# Design review: an antibody Fv against a Bifidobacterium DivIVA domain-containing protein

One arginine defines this site on the DivIVA domain-containing protein of *Bifidobacterium bifidum*. It projects from a helix and meets both antibody chains, forming salt bridges with VH glutamates and a hydrogen bond with the VL backbone. Around it lie exposed hydrophobic side chains and several acidic ones.

Target sequence: MMTDMITSIQLDETPLRQSPQTKPGDRYRQQDVDTLLRLASFSLDHPNEKLALTAREIRTWGIPTTIYGYDKDEIDDLLDRIATTLEQLQSNGEETEAGR

Starting Fv: VH: EVKLHQSGAELVNPGASVKISCKAPGYTFTDYLMEWVKQRPGHGLEWIGEIFIKSGLTNYNEKFKDKATFTADTSSNTAYMQLSSLTSDDSAVYYCAKGFIQYWGQGTTVTVSS VL: DIELTQSPSSMYASLGERVTITCKASQDINKYLNWFQQKPGKSPKTLIYHADNLADGVPSRFSGSGSGQDYSLIISSLEFEDMGIYYCLQYLIVPLTFGGGTKLELK

Backbone model:
Amino acid sequence: MMTDMITSIQLDETPLRQSPQTKPGDRYRQQDVDTLLRLASFSLDHPNEKLALTAREIRTWGIPTTIYGYDKDEIDDLLDRIATTLEQLQSNGEETEAGR
Amino acid sequence: EVKLHQSGAELVNPGASVKISCKAPGYTFTDYLMEWVKQRPGHGLEWIGEIFIKSGLTNYNEKFKDKATFTADTSSNTAYMQLSSLTSDDSAVYYCAKGFIQYWGQGTTVTVSS
Amino acid sequence: DIELTQSPSSMYASLGERVTITCKASQDINKYLNWFQQKPGKSPKTLIYHADNLADGVPSRFSGSGSGQDYSLIISSLEFEDMGIYYCLQYLIVPLTFGGGTKLELK
Repeated sequence: MMTDMITSIQLDETPLRQSPQTKPGDRYRQQDVDTLLRLASFSLDHPNEKLALTAREIRTWGIPTTIYGYDKDEIDDLLDRIATTLEQLQSNGEETEAGR
Repeated sequence: EVKLHQSGAELVNPGASVKISCKAPGYTFTDYLMEWVKQRPGHGLEWIGEIFIKSGLTNYNEKFKDKATFTADTSSNTAYMQLSSLTSDDSAVYYCAKGFIQYWGQGTTVTVSS
Repeated sequence: DIELTQSPSSMYASLGERVTITCKASQDINKYLNWFQQKPGKSPKTLIYHADNLADGVPSRFSGSGSGQDYSLIISSLEFEDMGIYYCLQYLIVPLTFGGGTKLELK
């Protein structure tokens, strides 16, 4: 449970590489994944800022598939960890929201 | 208060390198990413790339990946951009910007002599 | 790459007039768009972040709206100090891209 949490440093240091698809739809387009992960990295450090992603946004994020890209299962697992972490951090932030 | 202070103007020869600094006091430097932007008359604003200070992760615009190199020194709260193999096309004003480009430095003018 | 098309590229307006500047993205950017103002010889200044949030210290006559591909910056009553060039930026899709700018001049 808490061991499934992820920090921005762990996310940023996660090695990801592209490879050819082995079956239709099993690769995500690099640009779209990189975009989502950079927004997520910010959100993990700033979970209560207006710009932060929510777990719902991550779970509903449509990522195009392609013939050469990131492994879909690897990215799905990573996004699940991020979303779970953000749920936890944002629930705590709601309870402890100070002035602005 | 966020006040990004960039190093001064540079006049350099073609083929040289320049390193622009961006001192970032007034917030927790490692908590925010730093963006770099180029501005030339007639070419508008162009994103060069970004660095996540805490992890050292960088993302470069493909146009600039062989031109620009980002580093940071957390002990001095300073981000750096090095531009290599300078040509007249590199003459521009260069900005650092905190976060998703929410606060801008004052700019550093680089002039490559012809 | 995401193209941002600003309209108009330049315009004249009178003091007190309502001004609207638009930014159209080549695909859905889900409100990940900022607006900046740049005066001659100065660095850009952030006015609006995340499509419709007023940045700290920016006068309330500025507002932003939009979603999907279509975004607007609105100045409810133009003041002399509002002259300059206005840019939009999308930060959803890497590489980040800017609009071409809108030059706002006093009529």

All structures and binding effects described here are predicted by computation, and none is measured. Numbering runs sequentially along each chain and follows no standard antibody scheme. Binder residues carry a VH or VL prefix, and unprefixed residues belong to the target. Each mutant is compared with its parent, the best design up to that point.

## CDR-H1 and CDR-H2

VH D31H replaces an aspartate that hydrogen-bonds to H46 through its backbone. The modelled interface deteriorates sharply, and the parent stays. The mutant has no reliable placement on the target. A backbone bond could survive a change of side chain, so the aspartate's charge or small size may matter in its own right.

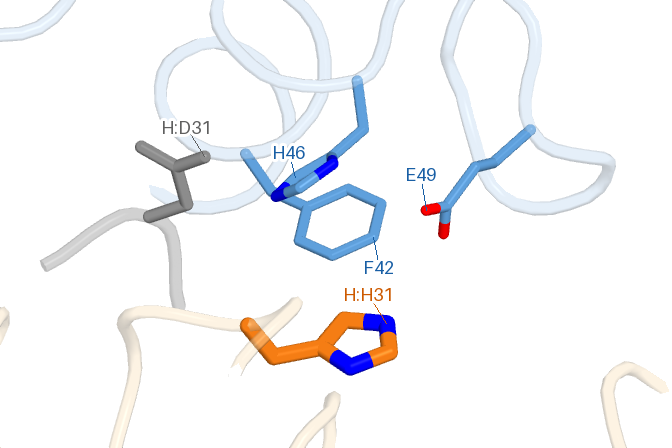
VH D31H laid onto the parent's pose near F42, H46 and E49, with the old side chain gray, the new one orange and target residues blue. These views use one predicted model apiece and draw its polar contacts as dashes; only those that persist from model to model count as bonds in the text.

The next mutant combines VH Y32F, VH L57M and VL I93L. In the parent, VH Y32 rests against F42 and H46 and hydrogen-bonds to E49, VH L57 touches D12, and VL I93 meets Q31 and T35. The combination is predicted to be deleterious and is dropped. Its binding geometry is uncertain. Phenylalanine lacks tyrosine's hydrogen-bonding hydroxyl, but any of these conservative substitutions could be responsible.

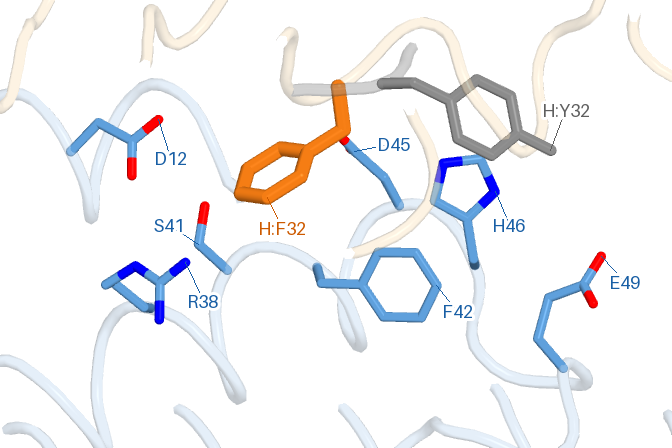
VH Y32F, with target residues including F42, H46 and E49.

VH Y32N and VH L57E alter the same VH positions, now alongside VL Y32F, at a tyrosine that lies against L39 and W61. A large deterioration follows in the model, so none is retained. No dependable complex emerges. Removing a ring beside F42 and bringing a carboxylate toward D12 are both plausible costs, though their effects cannot be separated.

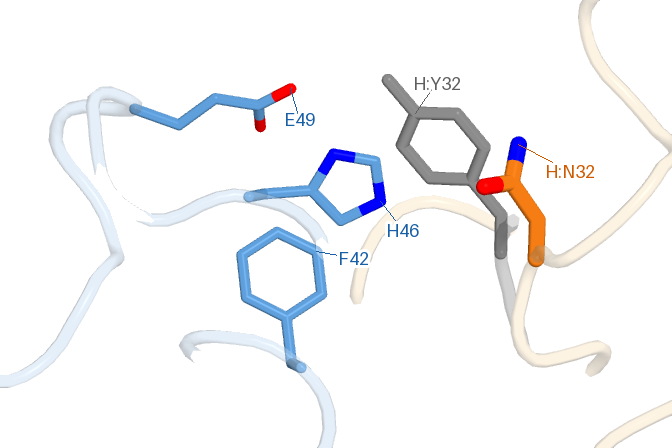
VH Y32N superimposed on the parent's pose, beside F42, H46 and E49.

VH F52I changes a CDR-H2 ring that contacts R38 and S41. It is predicted to be strongly deleterious, and the phenylalanine stays. The new contacts cannot be read with confidence, but a shorter, branched side chain probably covers this stretch of helix less well than a flat ring.

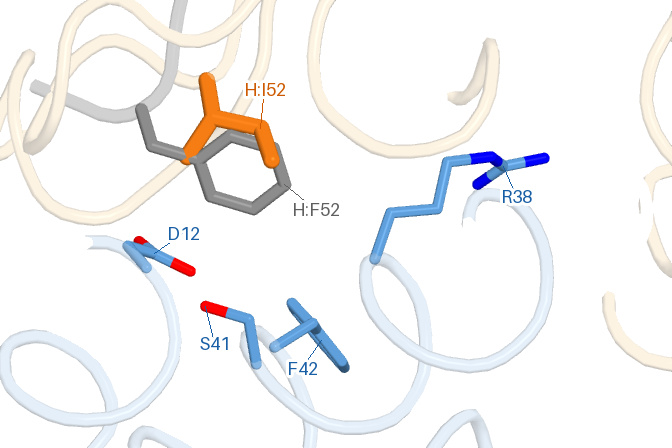
VH F52I with D12, R38, S41 and F42.

## The VL loops

VL L96Y substitutes a CDR-L3 leucine that only grazes R38. The modelled interface deteriorates greatly, leaving the parent in place. The mutant finds no convincing pose. This position typically lies where VH meets VL, and a tyrosine may crowd the space that receives the arginine.

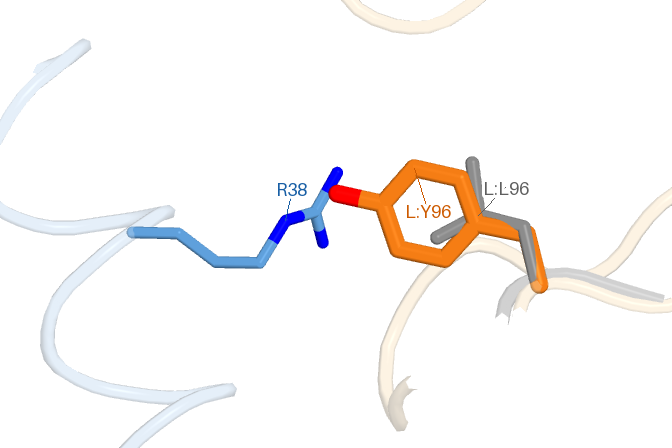
VL L96Y overlaid on the parent's pose, next to R38.

VL N30R replaces a CDR-L1 asparagine in marginal contact with W61. The modelled interface improves, and this mutant becomes the parent. The arginine lies against W61 and hydrogen-bonds to its backbone. Reach is the likely explanation: a long side chain can cover part of the tryptophan while its tip donates a hydrogen bond.

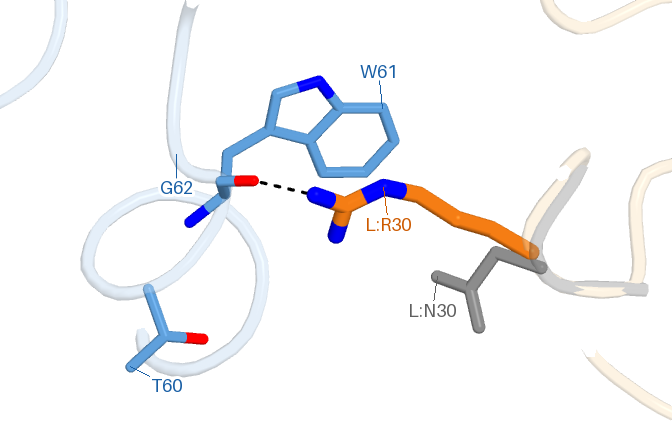
VL N30R beside T60, W61 and G62.

## The hydrophobic patch and the D12 edge

VH F100W enlarges the CDR-H3 ring that sits against R38, L39 and F42. The prediction is strongly deleterious, and the substitution is discarded. No trustworthy arrangement is obtained. Phenylalanine may already fill the room between these side chains, leaving too little for an indole.

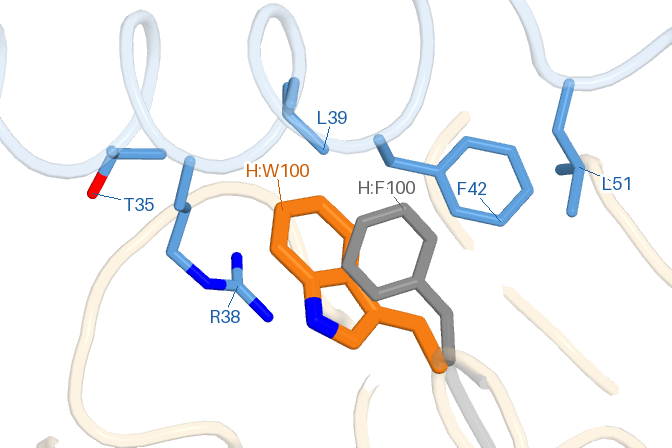
VH F100W placed on the parent's pose among T35, R38, L39, F42 and L51.

VH L57K puts lysine in place of the CDR-H2 leucine touching D12. Here the modelled interface improves greatly, and the lysine joins VL N30R in the parent. It still rests against D12, with no salt bridge evident, so the contacts alone do not explain the gain. A positive charge near the aspartate probably helps through longer-range attraction. The earlier methionine and glutamate mutants are compatible with this reading, although both carry other substitutions.

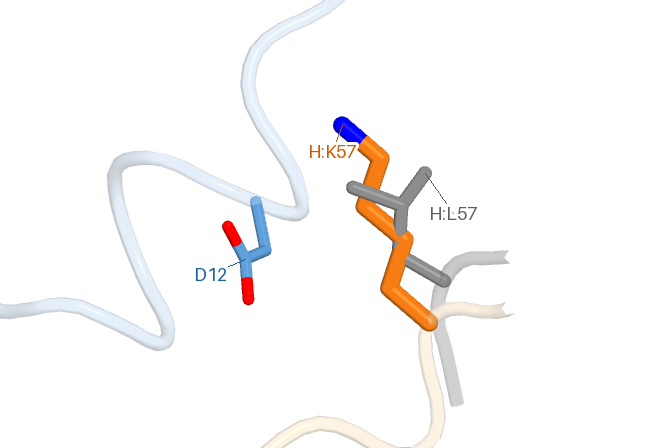
VH L57K next to D12.

VH F100Y, VL Y32D and VL Y91E together change the ring on R38, L39 and F42, the ring on L39 and W61, and a tyrosine whose backbone hydrogen-bonds to R38. The set is predicted to be highly deleterious and is not kept. Its pose is unresolved. Trading aromatic rings for carboxylates near a hydrophobic patch is likely to be costly, but no single substitution can be blamed.

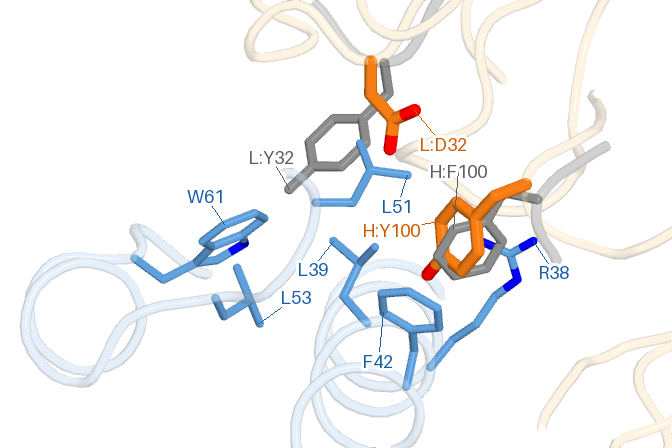
VH F100Y and VL Y32D with R38, L39, F42, L51, L53 and W61.

## Around R38 and T35

VL L96P returns to the leucine at the fringe of R38. The modelled interface deteriorates, and the parent is unchanged. Proline makes similarly scant contact with R38. The backbones of VL L92 and VL V94 gain hydrogen bonds to T35 and Q31 respectively, and VL I93 meets Q31, while packing is lost between VH Y32 and E49 and between VH K54 and D45. This suggests a shift toward the VL side at the expense of VH.

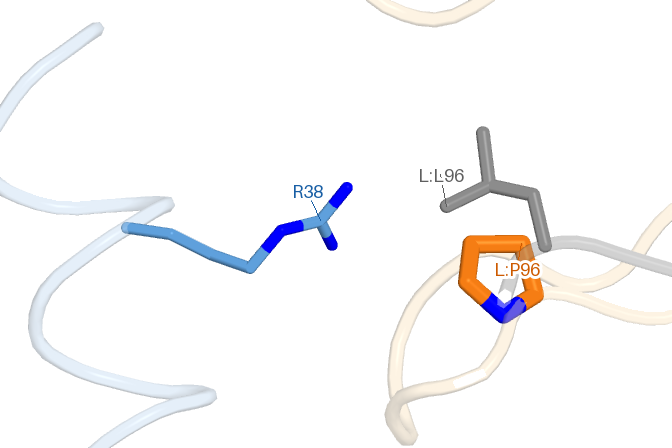
VL L96P next to R38.

VH E50R reverses the charge of a glutamate that forms a salt bridge with R38. The predicted effect is severely deleterious, so the glutamate remains. The complex cannot be modelled with confidence. Most likely, the target's arginine loses a counter-charge and faces a bulky, repelling neighbor instead.

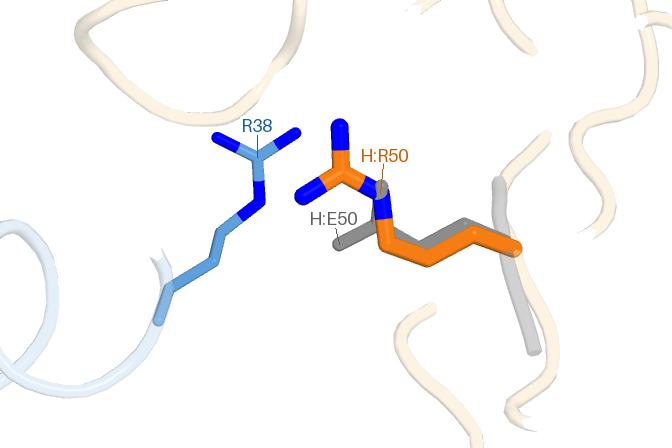
VH E50R laid onto the parent's pose, with R38.

VL L92Q exchanges a leucine lying against T35 and W61 for glutamine. The modelled interface deteriorates markedly, and the mutant is set aside. Its placement is too uncertain to interpret, but a polar amide is plausibly a poorer partner for the tryptophan ring and the threonine methyl group.

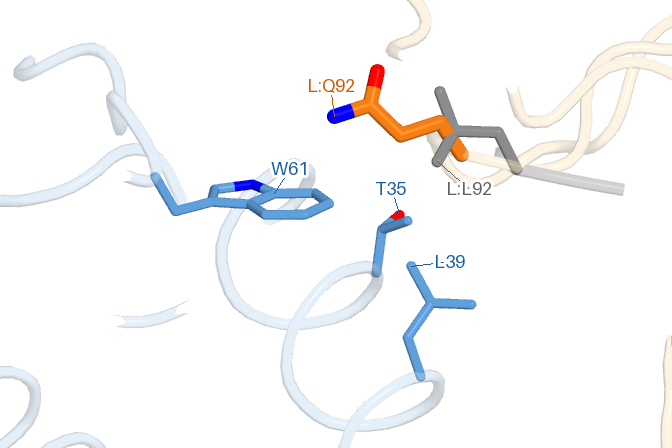
VL L92Q among T35, L39 and W61.

VL L92N puts a shorter amide at the same contact with T35 and W61. This too is predicted to be strongly deleterious, and leucine stays. The asparagine hydrogen-bonds to T35 through its backbone but loses the leucine's packing. Gains elsewhere include VH E50 against R38 and VL Y91 against L39, while the bond from VH D31 to H46 and VH packing on E49 and D45 disappear. Together, the two amides suggest that this position needs nonpolar surface.

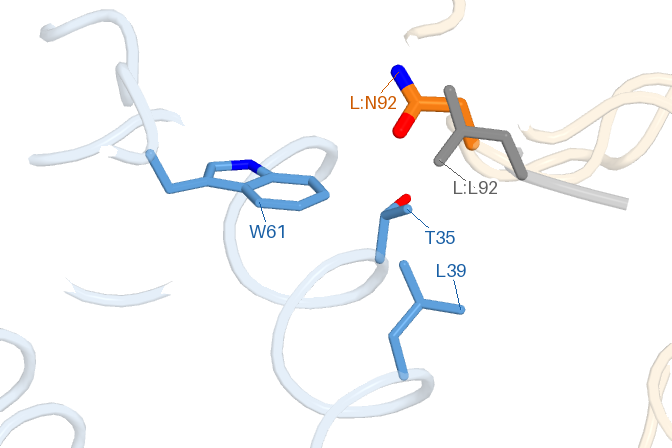
VL L92N among T35, L39 and W61.

## The VH face: D12, F42 and D45

VH S55T adds a methyl group to a serine that touches I9 and D12 and hydrogen-bonds to the latter. The model shows a large deterioration, and serine is retained. Threonine still touches both residues but lacks the hydrogen bond. VH packing on E49 and D45 is also lost, although VL gains contacts with K50, T35 and Q31. The branch may prevent the hydroxyl from turning toward D12.

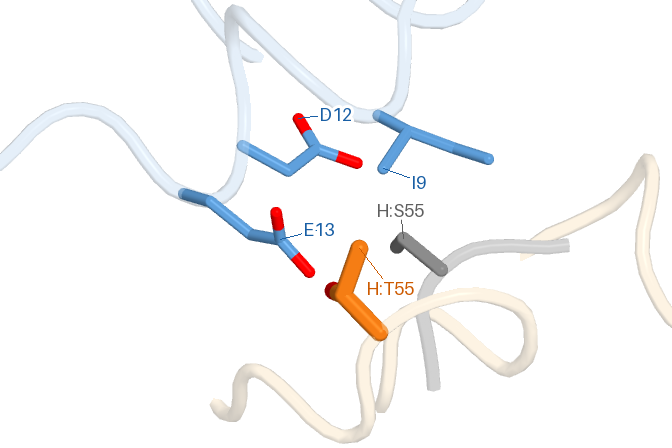
VH S55T with I9, D12 and E13.

VH Y32R, VH F52Y and VH F100Y arrive together. In the parent, VH Y32 contacts F42, H46 and E49, VH F52 leans on R38, and VH F100 spans R38, L39 and F42. The modelled interface deteriorates steeply, and all three are dropped. No credible pose is available. Extra hydroxyls may be hard to bury, and arginine may replace a ring poorly, but this mutant isolates neither effect.

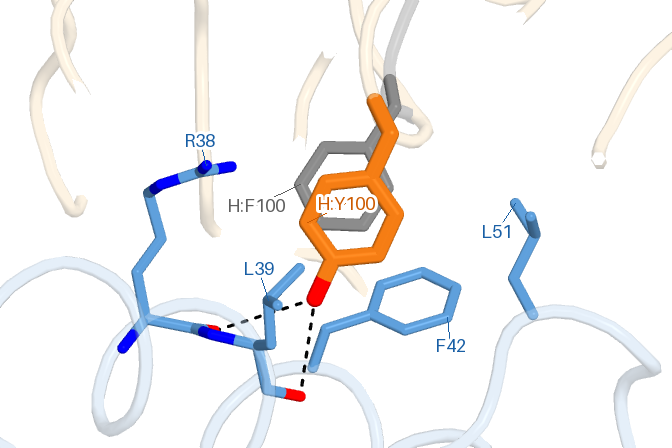
VH F100Y with R38, L39, F42 and L51.

Another mutant combines VH M34I, VH G99S and VL L96P. Neither VH residue has a persistent target contact in the parent, and the VL leucine just brushes R38. The combination is predicted to be beneficial, and all three pass into the parent. VH S99 now touches F42, as does VH F52, while VH Y32 gives up its contacts with H46 and E49. VH I34 makes no steady contact, and VL P96 remains peripheral to R38. Closer enclosure of F42 is a plausible reason, but the credit cannot be assigned. Since the proline alone is predicted to be deleterious, the VH substitutions apparently offset it or change its effect.

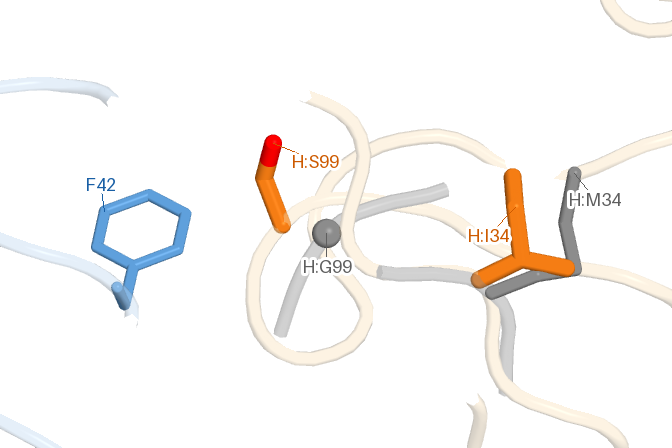
VH G99S and VH M34I, shown with F42.

VH K54H replaces a lysine that lies against I9 and D45 and forms a salt bridge with D45. The prediction is deleterious, and lysine is kept. Histidine preserves the I9 contact and hydrogen-bonds to S8 and D45, but the salt bridge is gone. Hydrogen bonds from a mostly neutral ring probably do not make up for the lost charge pairing.

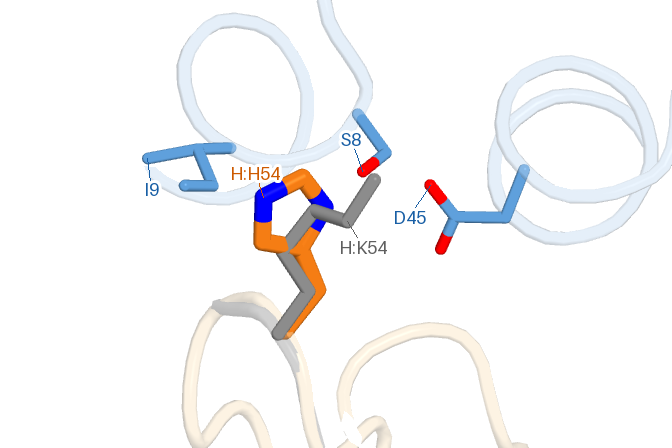
VH K54H with S8, I9 and D45.

## The whole interface

The best design carries VH M34I, VH L57K, VH G99S, VL N30R and VL L96P. Its modelled interface is greatly improved over the starting one, and its pose is predicted with confidence.

Final Fv: VH: EVKLHQSGAELVNPGASVKISCKAPGYTFTDYLIEWVKQRPGHGLEWIGEIFIKSGKTNYNEKFKDKATFTADTSSNTAYMQLSSLTSDDSAVYYCAKSFIQYWGQGTTVTVSS VL: DIELTQSPSSMYASLGERVTITCKASQDIRKYLNWFQQKPGKSPKTLIYHADNLADGVPSRFSGSGSGQDYSLIISSLEFEDMGIYYCLQYLIVPPTFGGGTKLELK

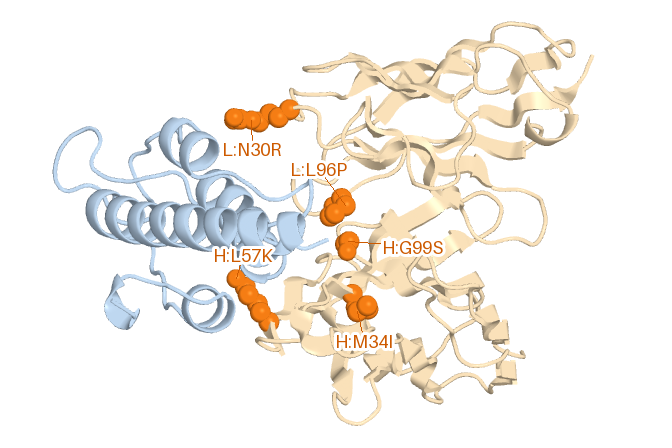
The final complex, with the target pale blue, the binder pale orange and side chains that differ from the start as orange spheres.

At the center, the predictions favor an acidic pocket for R38, built from VH E35 and VH E50 and completed by the backbone of VL Y91 and packing from VL V94. Beside it, they favor phenylalanine at VH 52 and VH 100, against the helix bearing L39 and F42. Serine at VH 99 adds contact with F42, but is supported only in combination with VH I34 and VL P96.

Toward W61, the preferred residues are a nonpolar leucine at VL 92 and a long hydrogen-bond donor, arginine, at VL 30, with VL Y32 covering L39 and W61. Along the acidic edge formed by D12 and D45, the predictions favor lysines at VH 54 and VH 57, with a small, unbranched serine at VH 55.

The substitutions to avoid, on these predictions, are a positive charge at VH 50, a larger ring at VH 100, tyrosine at VL 96, amides at VL 92, beta-branching at VH 52 or VH 55, and histidine at VH 31 or VH 54. New hydrogen bonds alone are a poor guide, since several disfavored mutants gain them. The modelled target rewards a binder that preserves the fit around R38 while adding reach and complementary charge at the edges.